Q: What is the target, and where is the site?

A: It is a ricin-type beta-trefoil lectin domain protein from Burkholderiales, and the site spans strands and neighbouring loops. All structures and binding outcomes here are computed, not measured.

Q: Here is the target: MKTFASLVLSAAFTLFATSAHAGGGTYLTVHNELGDGHFCMDASLDSGVHDGDPVYVYRCHGRANQRWTITQSIGGQSAIVGIDGFCLDVRGAGERSGTPVQLYQCHFGANQKFTVTHGGHIREVDSGKCLASLGRGGRAPIVLEPCREYANQIWFVEK

And the starting minibinder: MRREFDLDNPPDDLREFARSFQDALGETIKTERQVENVVRVAMYQFGDDFTEDELRALLRKQFGV

Folding the sequences together gives this model.
């Protein structure tokens, strides 16, 4: 029985390395809910850069709306800063599962501060909940969920 | 709490802050309003050490605005 491994392995490594070098800054990547796809944190540009713009997962392309800066940890907490110097923000400082993330001007409240754990979680300081990708990608939302060891909550910090 | 500021020779941690933001965001930061967004981040990290005017001057220089 022929193995499928050799073709898939070479293409996968080359693709990820190329995507990580497409631009400056940091990429935040995660698997989809099924664990069979890998995507980038992406700020919507549909209406320019404004408070409340959606942040979701999307195919990695290396443009500025997928480039992030994680601030130096202060008390174990960091802000995640994206395009135009806007912060990753949990909408309305919500605490419940299903609350989505967005871009918002930085004010460094608890809903704009995260602990990026060694295990790959991005945990919101306000709720103690973790960022999770929904669906299969292609603008699937990123929401708060109870922290679990699920592939769709394990983020990779890539250059 | 205040540290000496030299726009032509900033301390290493401030220089690396400005460089990392230039690397990630610099291609899209073109306006004073956009620079002010990054000044807000710099004040969060360094506001005990430097004044807002000092941090603004550094970031305007870094982004060419």
């Amino acid at each position: 029985m022929k193995t499928f491994a050799s073709l898939v392995l070479s293409a996968a490594f080359t693709l990820f390395a190329t995507s990580a070098h497409a631009g400056g800054g940091t990429y935040l990547t995660v698997h989809n809910e099924l664990g069979d796809g890998h995507f980038c944190m992406d700020a919507s540009l549909d209406s320019g850069v404004h408070d409340g713009d959606p942040v979701y997962v999307y195919r990695c392309h290396g443009r500025a709306n997928q480039r992030w800066t994680i601030t130096q940890s202060i008390g174990g907490q960091s802000a995640i800063v994206g395009i135009d110097g806007f912060c990753l923000d949990v909408r309305g400082a919500g605490e419940r599962s299903g609350t989505p993330v967005q871009l918002y001007q930085c004010h460094f409240g608890a809903n704009q501060k995260f602990t990026v754990t060694h295990g790959g979680h991005i945990r919101e300081v306000d709720s103690g909940k973790c960022l999770a990708s929904l669906g299969r990608g292609g603008r699937a939302p990123i929401v708060l969920e109870p922290c679990r060891e699920y592939a769709n909550q394990i983020w990779f910090v890539e250059k | 709490m205040r540290r000496e500021f030299d726009l032509d020779n900033p301390p290493d941690d401030l220089r690396e802050f400005a460089r990392s933001f230039q690397d990630a965001l610099g291609e899209t930061i073109k306006t004073e309003r956009q620079v002010e967004n990054v000044v807000r981040v710099a004040m969060y990290q360094f506001g005990d050490d430097f004044t807002e005017d000092e941090l603004r001057a550094l970031l305007r220089k870094q982004f060419g605005v």

How do they meet?

A: The binder's first helix rests F21 on target T69 and V81. Its loop pairs E27 with target R67. Its second helix hydrogen-bonds to target D84 through Q34 and N37, and lays V41 and Y44 on target F108. This design is the reference until a mutant outranks it.

Q: Does the mutant with E to P at position 27, Y to N at 44 and Q to E at 45 bind more tightly?

A: No, predicted binding is far weaker. Proline cannot keep the salt bridge to target R67, and the smaller N44 retains target F108 but loses I74. Both losses may contribute.

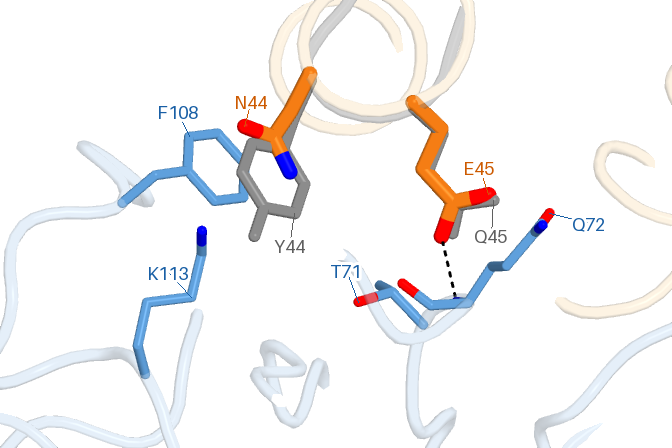
Substitutions at 44 and 45 near target T71, Q72 and F108, with old side chains gray, new ones orange and target residues blue. Dashes in these pictures mark polar contacts in a single prediction; only those that persist from model to model count as bonds in the text.

Q: What is expected from A to E at position 24, E to F at 27, I to S at 29 and R to V at 40?

A: Probably much diminished binding. No reliable pose emerges. The substitutions remove the acid facing target R67 and shorten side chains lying against target D84 and C106.

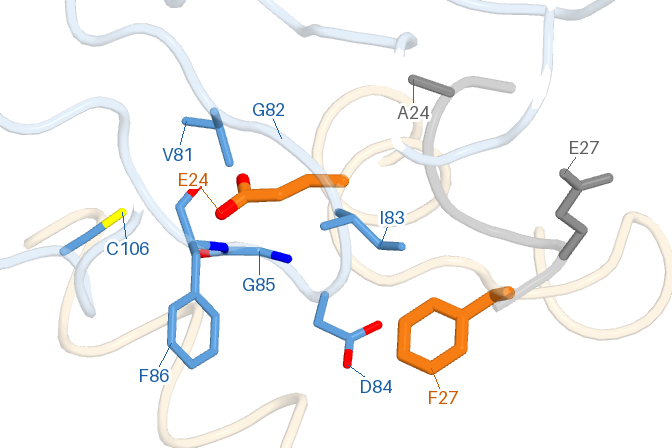
Substitutions at 24 and 27, overlaid on the reference pose, with target G82, I83 and D84.

Q: Do I to L at position 29, Y to F at 44 and Q to R at 45 improve complementarity?

A: No, predicted binding worsens sharply. The placement is uncertain, so contacts cannot explain why. Two substitutions are conservative, while the third puts a charge where Q45 hydrogen-bonds to the target's Q72 backbone.

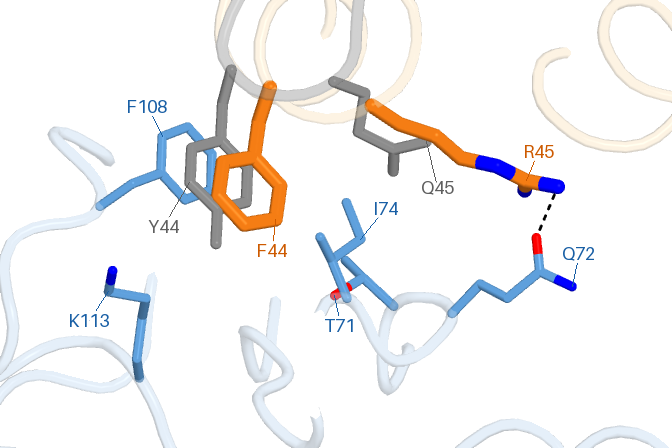
Substitutions at 44 and 45 beside target Q72, I74 and F108.

Q: Is binding tighter with F to Y at position 21, N to K at 37 and Q to S at 45?

A: No, it is modelled as far weaker, without a dependable pose. Tyrosine brings a hydroxyl toward the target's nonpolar V81, and lysine may be too long to copy N37's bond to the target's D84 backbone.

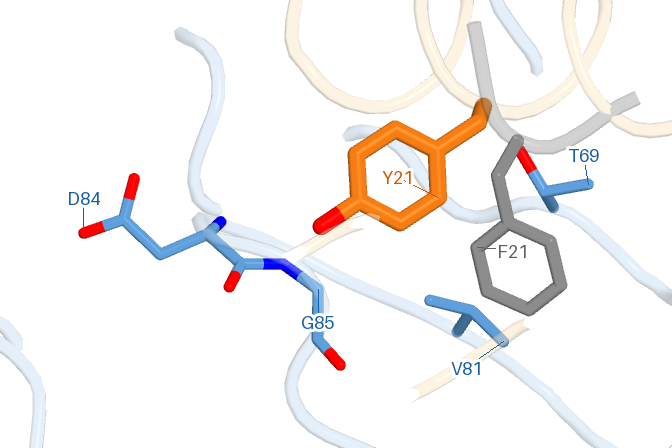
F to Y at position 21, near target T69 and V81.

Q: What should follow from D to S at position 23, L to A at 25 and R to Y at 40?

A: Probably much weaker binding. Y40 adds packing on target F108, but A25 no longer reaches target G82. The binder shifts, and new hydrogen bonds from its first helix apparently fail to offset lost contacts at F21, E27 and I29.

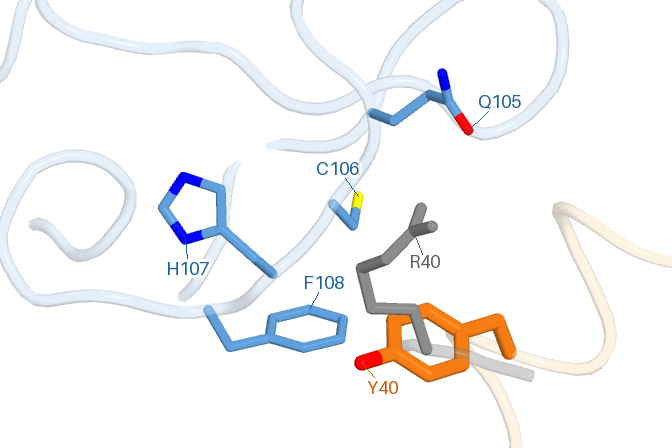
R to Y at position 40, near target C106 and F108.

Q: Does the fit improve with S to R at position 20, A to K at 24, E to A at 27 and I to F at 29?

A: No, computed binding worsens greatly. K24 keeps the backbone bond to target R67, but the salt bridge goes, as does L25's packing on target G82. Added positive charge near that arginine may also hurt.

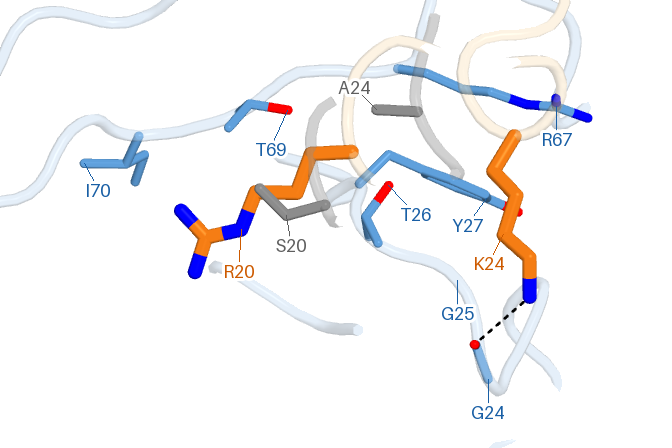
Substitutions at 20 and 24 near target T26, R67 and T69.

Q: Do S to L at position 20, F to L at 21, D to E at 23 and A to K at 24 tighten binding?

A: No, the prediction is far weaker. L21 loses the ring's packing on target T69 and V81, while K24 trades its bond to target R67 for contact with target T26 and Y27. Leucine may be too small to replace the ring.

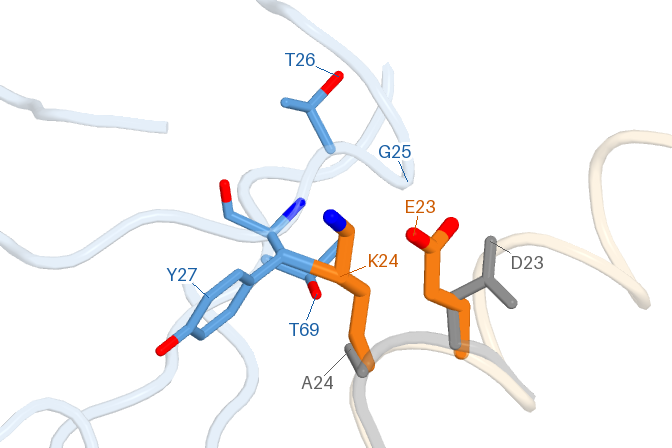
Substitutions at 23 and 24 near target T26 and Y27, with the reference overlaid on the new pose.

Q: What is the outlook for L to S at position 25, E to W at 27, T to Y at 28 and N to T at 37?

A: Probably greatly diminished binding, with no trustworthy pose. Large rings may crowd the binder's loop, and threonine lacks the amide that N37 offers the target's D84 backbone.

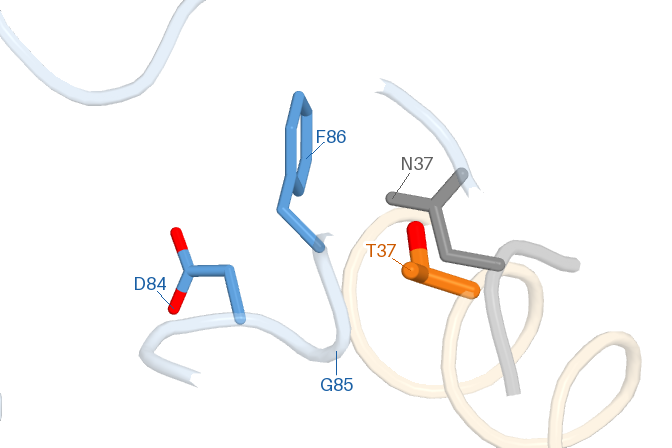
N to T at position 37, beside target D84, G85 and F86.

Q: Is complementarity better with S to E at position 20, E to P at 27 and Y to H at 44?

A: No, predicted binding worsens, though less steeply. Proline again gives up target R67. Like asparagine, H44 keeps target F108 but loses I74, suggesting that covering both takes more reach.

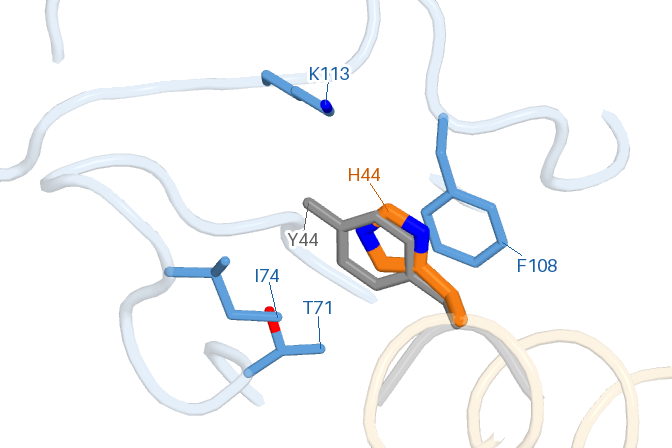
Y to H at position 44, near target I74 and F108.

Q: Does binding tighten with F to Y at position 21, D to S at 23, E to W at 27 and I to M at 29?

A: No, it is predicted to be far weaker, and the pose is unresolved. The ring facing target V81 again becomes more polar, and target R67 loses its acidic partners, but neither effect is isolated.

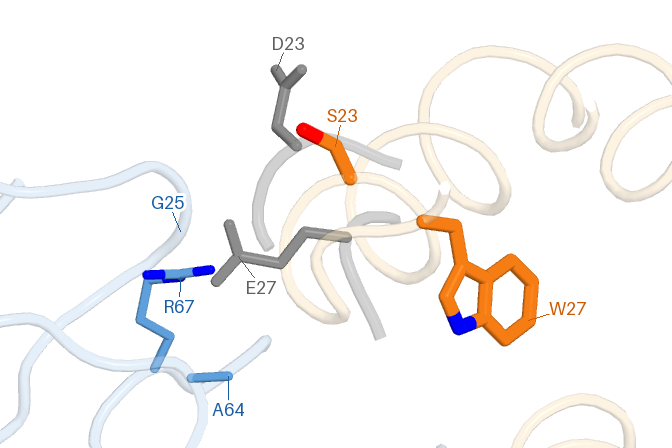
Substitutions at 23 and 27, overlaid on the reference pose, near target A64 and R67.

Q: What is expected of A to D at position 24, N to I at 37, V to L at 38 and Y to W at 44?

A: Probably much poorer binding. No placement is convincing. Isoleucine's side chain cannot hydrogen-bond to target D84, and tryptophan may not fit as tyrosine does against target I74 and F108.

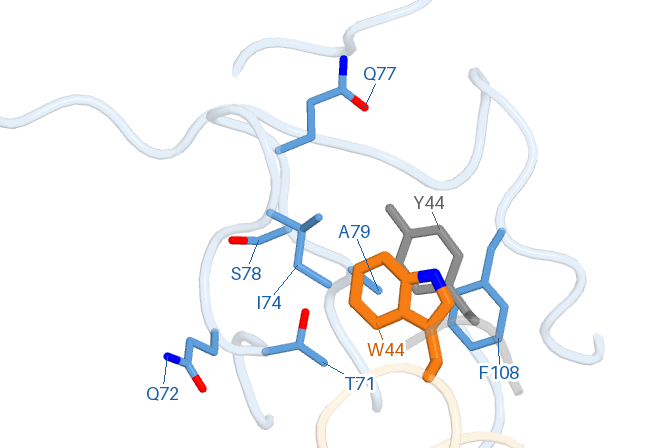
Y to W at position 44, near target I74 and F108.

Q: Do F to S at position 21, L to K at 25 and N to L at 37 improve the fit?

A: No, modelled binding worsens sharply, with no credible pose. The pattern is inverted: polar groups replace the hydrophobic ones on target V81 and G82, while a hydrocarbon replaces the amide at target D84.

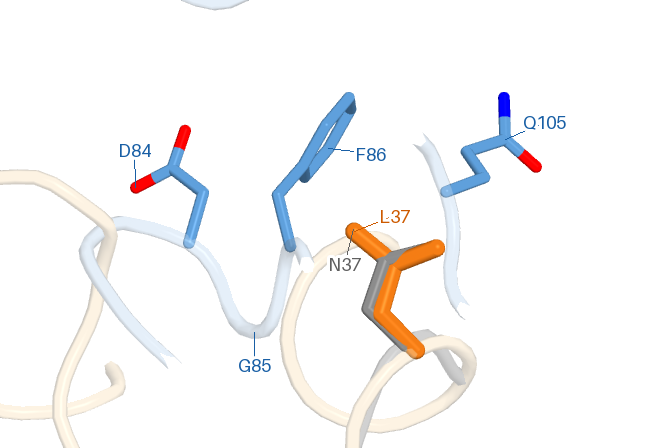
N to L at position 37, overlaid on the reference pose, near target D84 and G85.

Q: Is binding tighter with A to L at position 24, Q to S at 34, N to L at 37 and Q to M at 45?

A: No, computed binding is far weaker and the pose uncertain. The amides bonding to target D84 and Q72 all go, which could mask any benefit from L24.

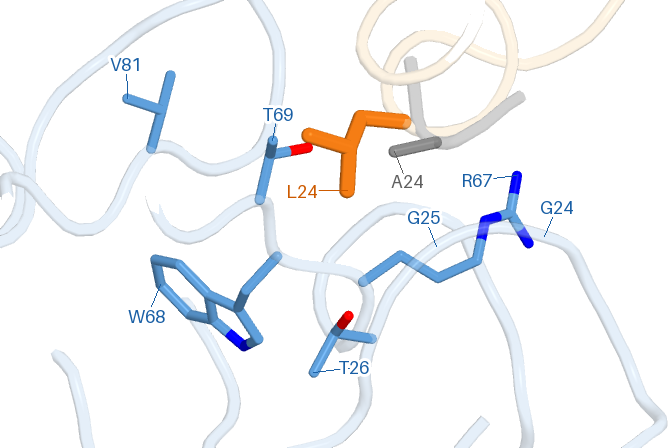
A to L at position 24, overlaid on the reference pose, near target R67, W68 and T69.

Q: What is the likely result of L to Y at position 25, N to L at 37 and R to M at 40?

A: Probably much diminished binding, again without a reliable pose. Tyrosine may crowd target G82. Every mutant replacing N37 has lost its pose, which suggests that its hydrogen bond matters.

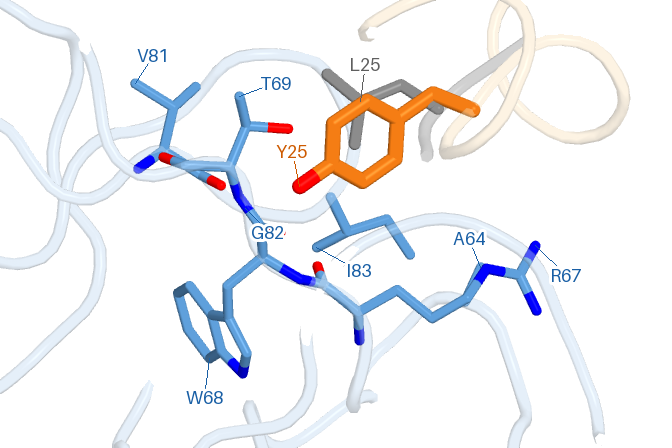
L to Y at position 25, overlaid on the reference pose, near target V81 and G82.

Q: Do D to E at position 23, Q to S at 34 and Y to F at 44 improve complementarity?

A: No, predicted binding worsens greatly. S34 seems too short to keep the hydrogen bond to target D84. F44 retains target F108 but exchanges I74 for K113. Binder T28 gains contacts with target I83 and D84, apparently without compensating.

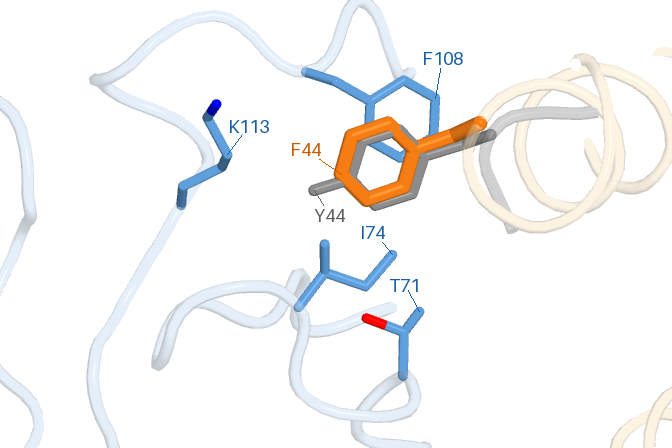
Y to F at position 44, near target I74, F108 and K113.

Q: Does the mutant with S to T at position 20, D to E at 23 and T to S at 28 bind more tightly?

A: Yes, it is predicted to, and becomes the reference. Where T28 only grazes the target, S28 packs on I83 and D84 and hydrogen-bonds to the D84 backbone. Losing a methyl group may let the loop settle closer, though the substitutions share the credit. Binder A24 now packs on target T69, and E27's salt bridge disappears, so it seems dispensable.

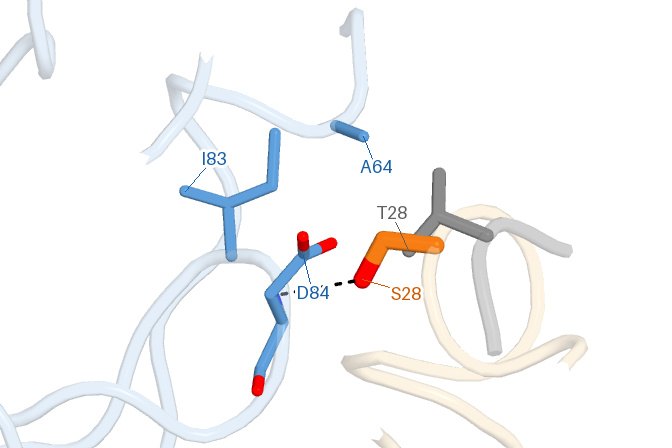
T to S at position 28, beside target I83 and D84.

Q: What is expected from adding A to M at position 24, K to S at 30, T to P at 31 and M to R at 43?

A: Probably improved binding, so all four carry forward. M24 extends alanine's packing on target T69 to R67, W68 and G82, and bonds backbone to backbone with D84. The pose shifts: binder G26 also bonds to target D84, S28 moves to target G48 and V49, and L25 leaves target G82. Flexible methionine plausibly fills this surface better, but the other substitutions, despite making no lasting contact, could shape the binder.

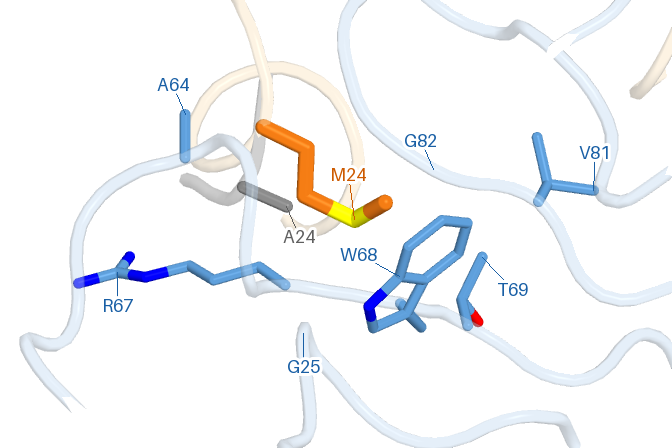
A to M at position 24 near target R67, W68 and T69, with the previous reference overlaid on the new pose.

Q: Does the fit improve with E to D at position 23, M to G at 24, S to T at 28 and S to K at 30?

A: No, predicted binding worsens sharply. Glycine loses all of methionine's contacts and may loosen the helix, while T28 still touches target V49 and bonds to target D84. Position 24 is the likeliest cause, though the other three revert alongside it.

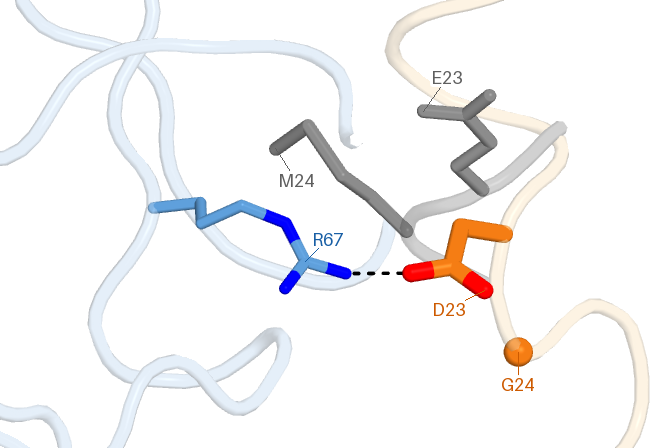
Substitutions at 23 and 24 near target R67, with the reference overlaid on the new pose.

Q: Which design is best overall?

A: The one carrying T20, E23, M24, S28, S30, P31 and R43. Its modelled interface is confident, and its predicted binding is far better than the start's.

Its sequence is: MRREFDLDNPPDDLREFARTFQEMLGESISPERQVENVVRVARYQFGDDFTEDELRALLRKQFGV

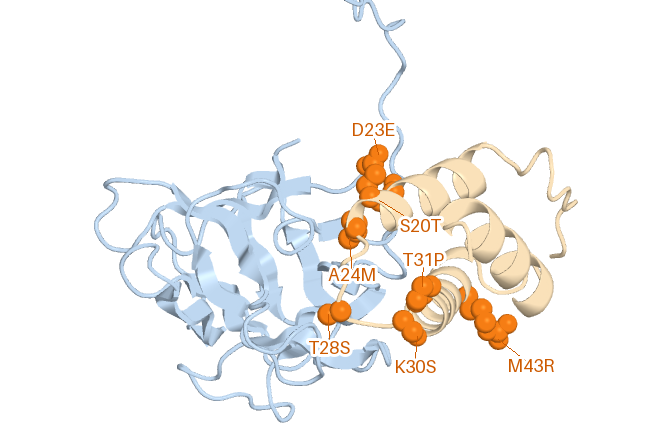
The final complex, with the target pale blue, the binder pale orange and side chains differing from the start as orange spheres.

Q: What does this target want from a binder?

A: The predictions favor nonpolar packing around target T69 and V81, from phenylalanine at binder position 21 and methionine at 24. They favor hydrogen bonds to target D84 from the amides Q34 and N37 and the loop backbone, with a small hydroxyl side chain at 28. Binder V41 covers target V81, while R40 and Y44 cover target F108, the tyrosine also reaching I74.

Because substitutions always come in groups, each preference is an inference. The predictions argue against replacing F21 or Y44, giving up the amides at 34 and 37, or putting glycine or a charge at 24.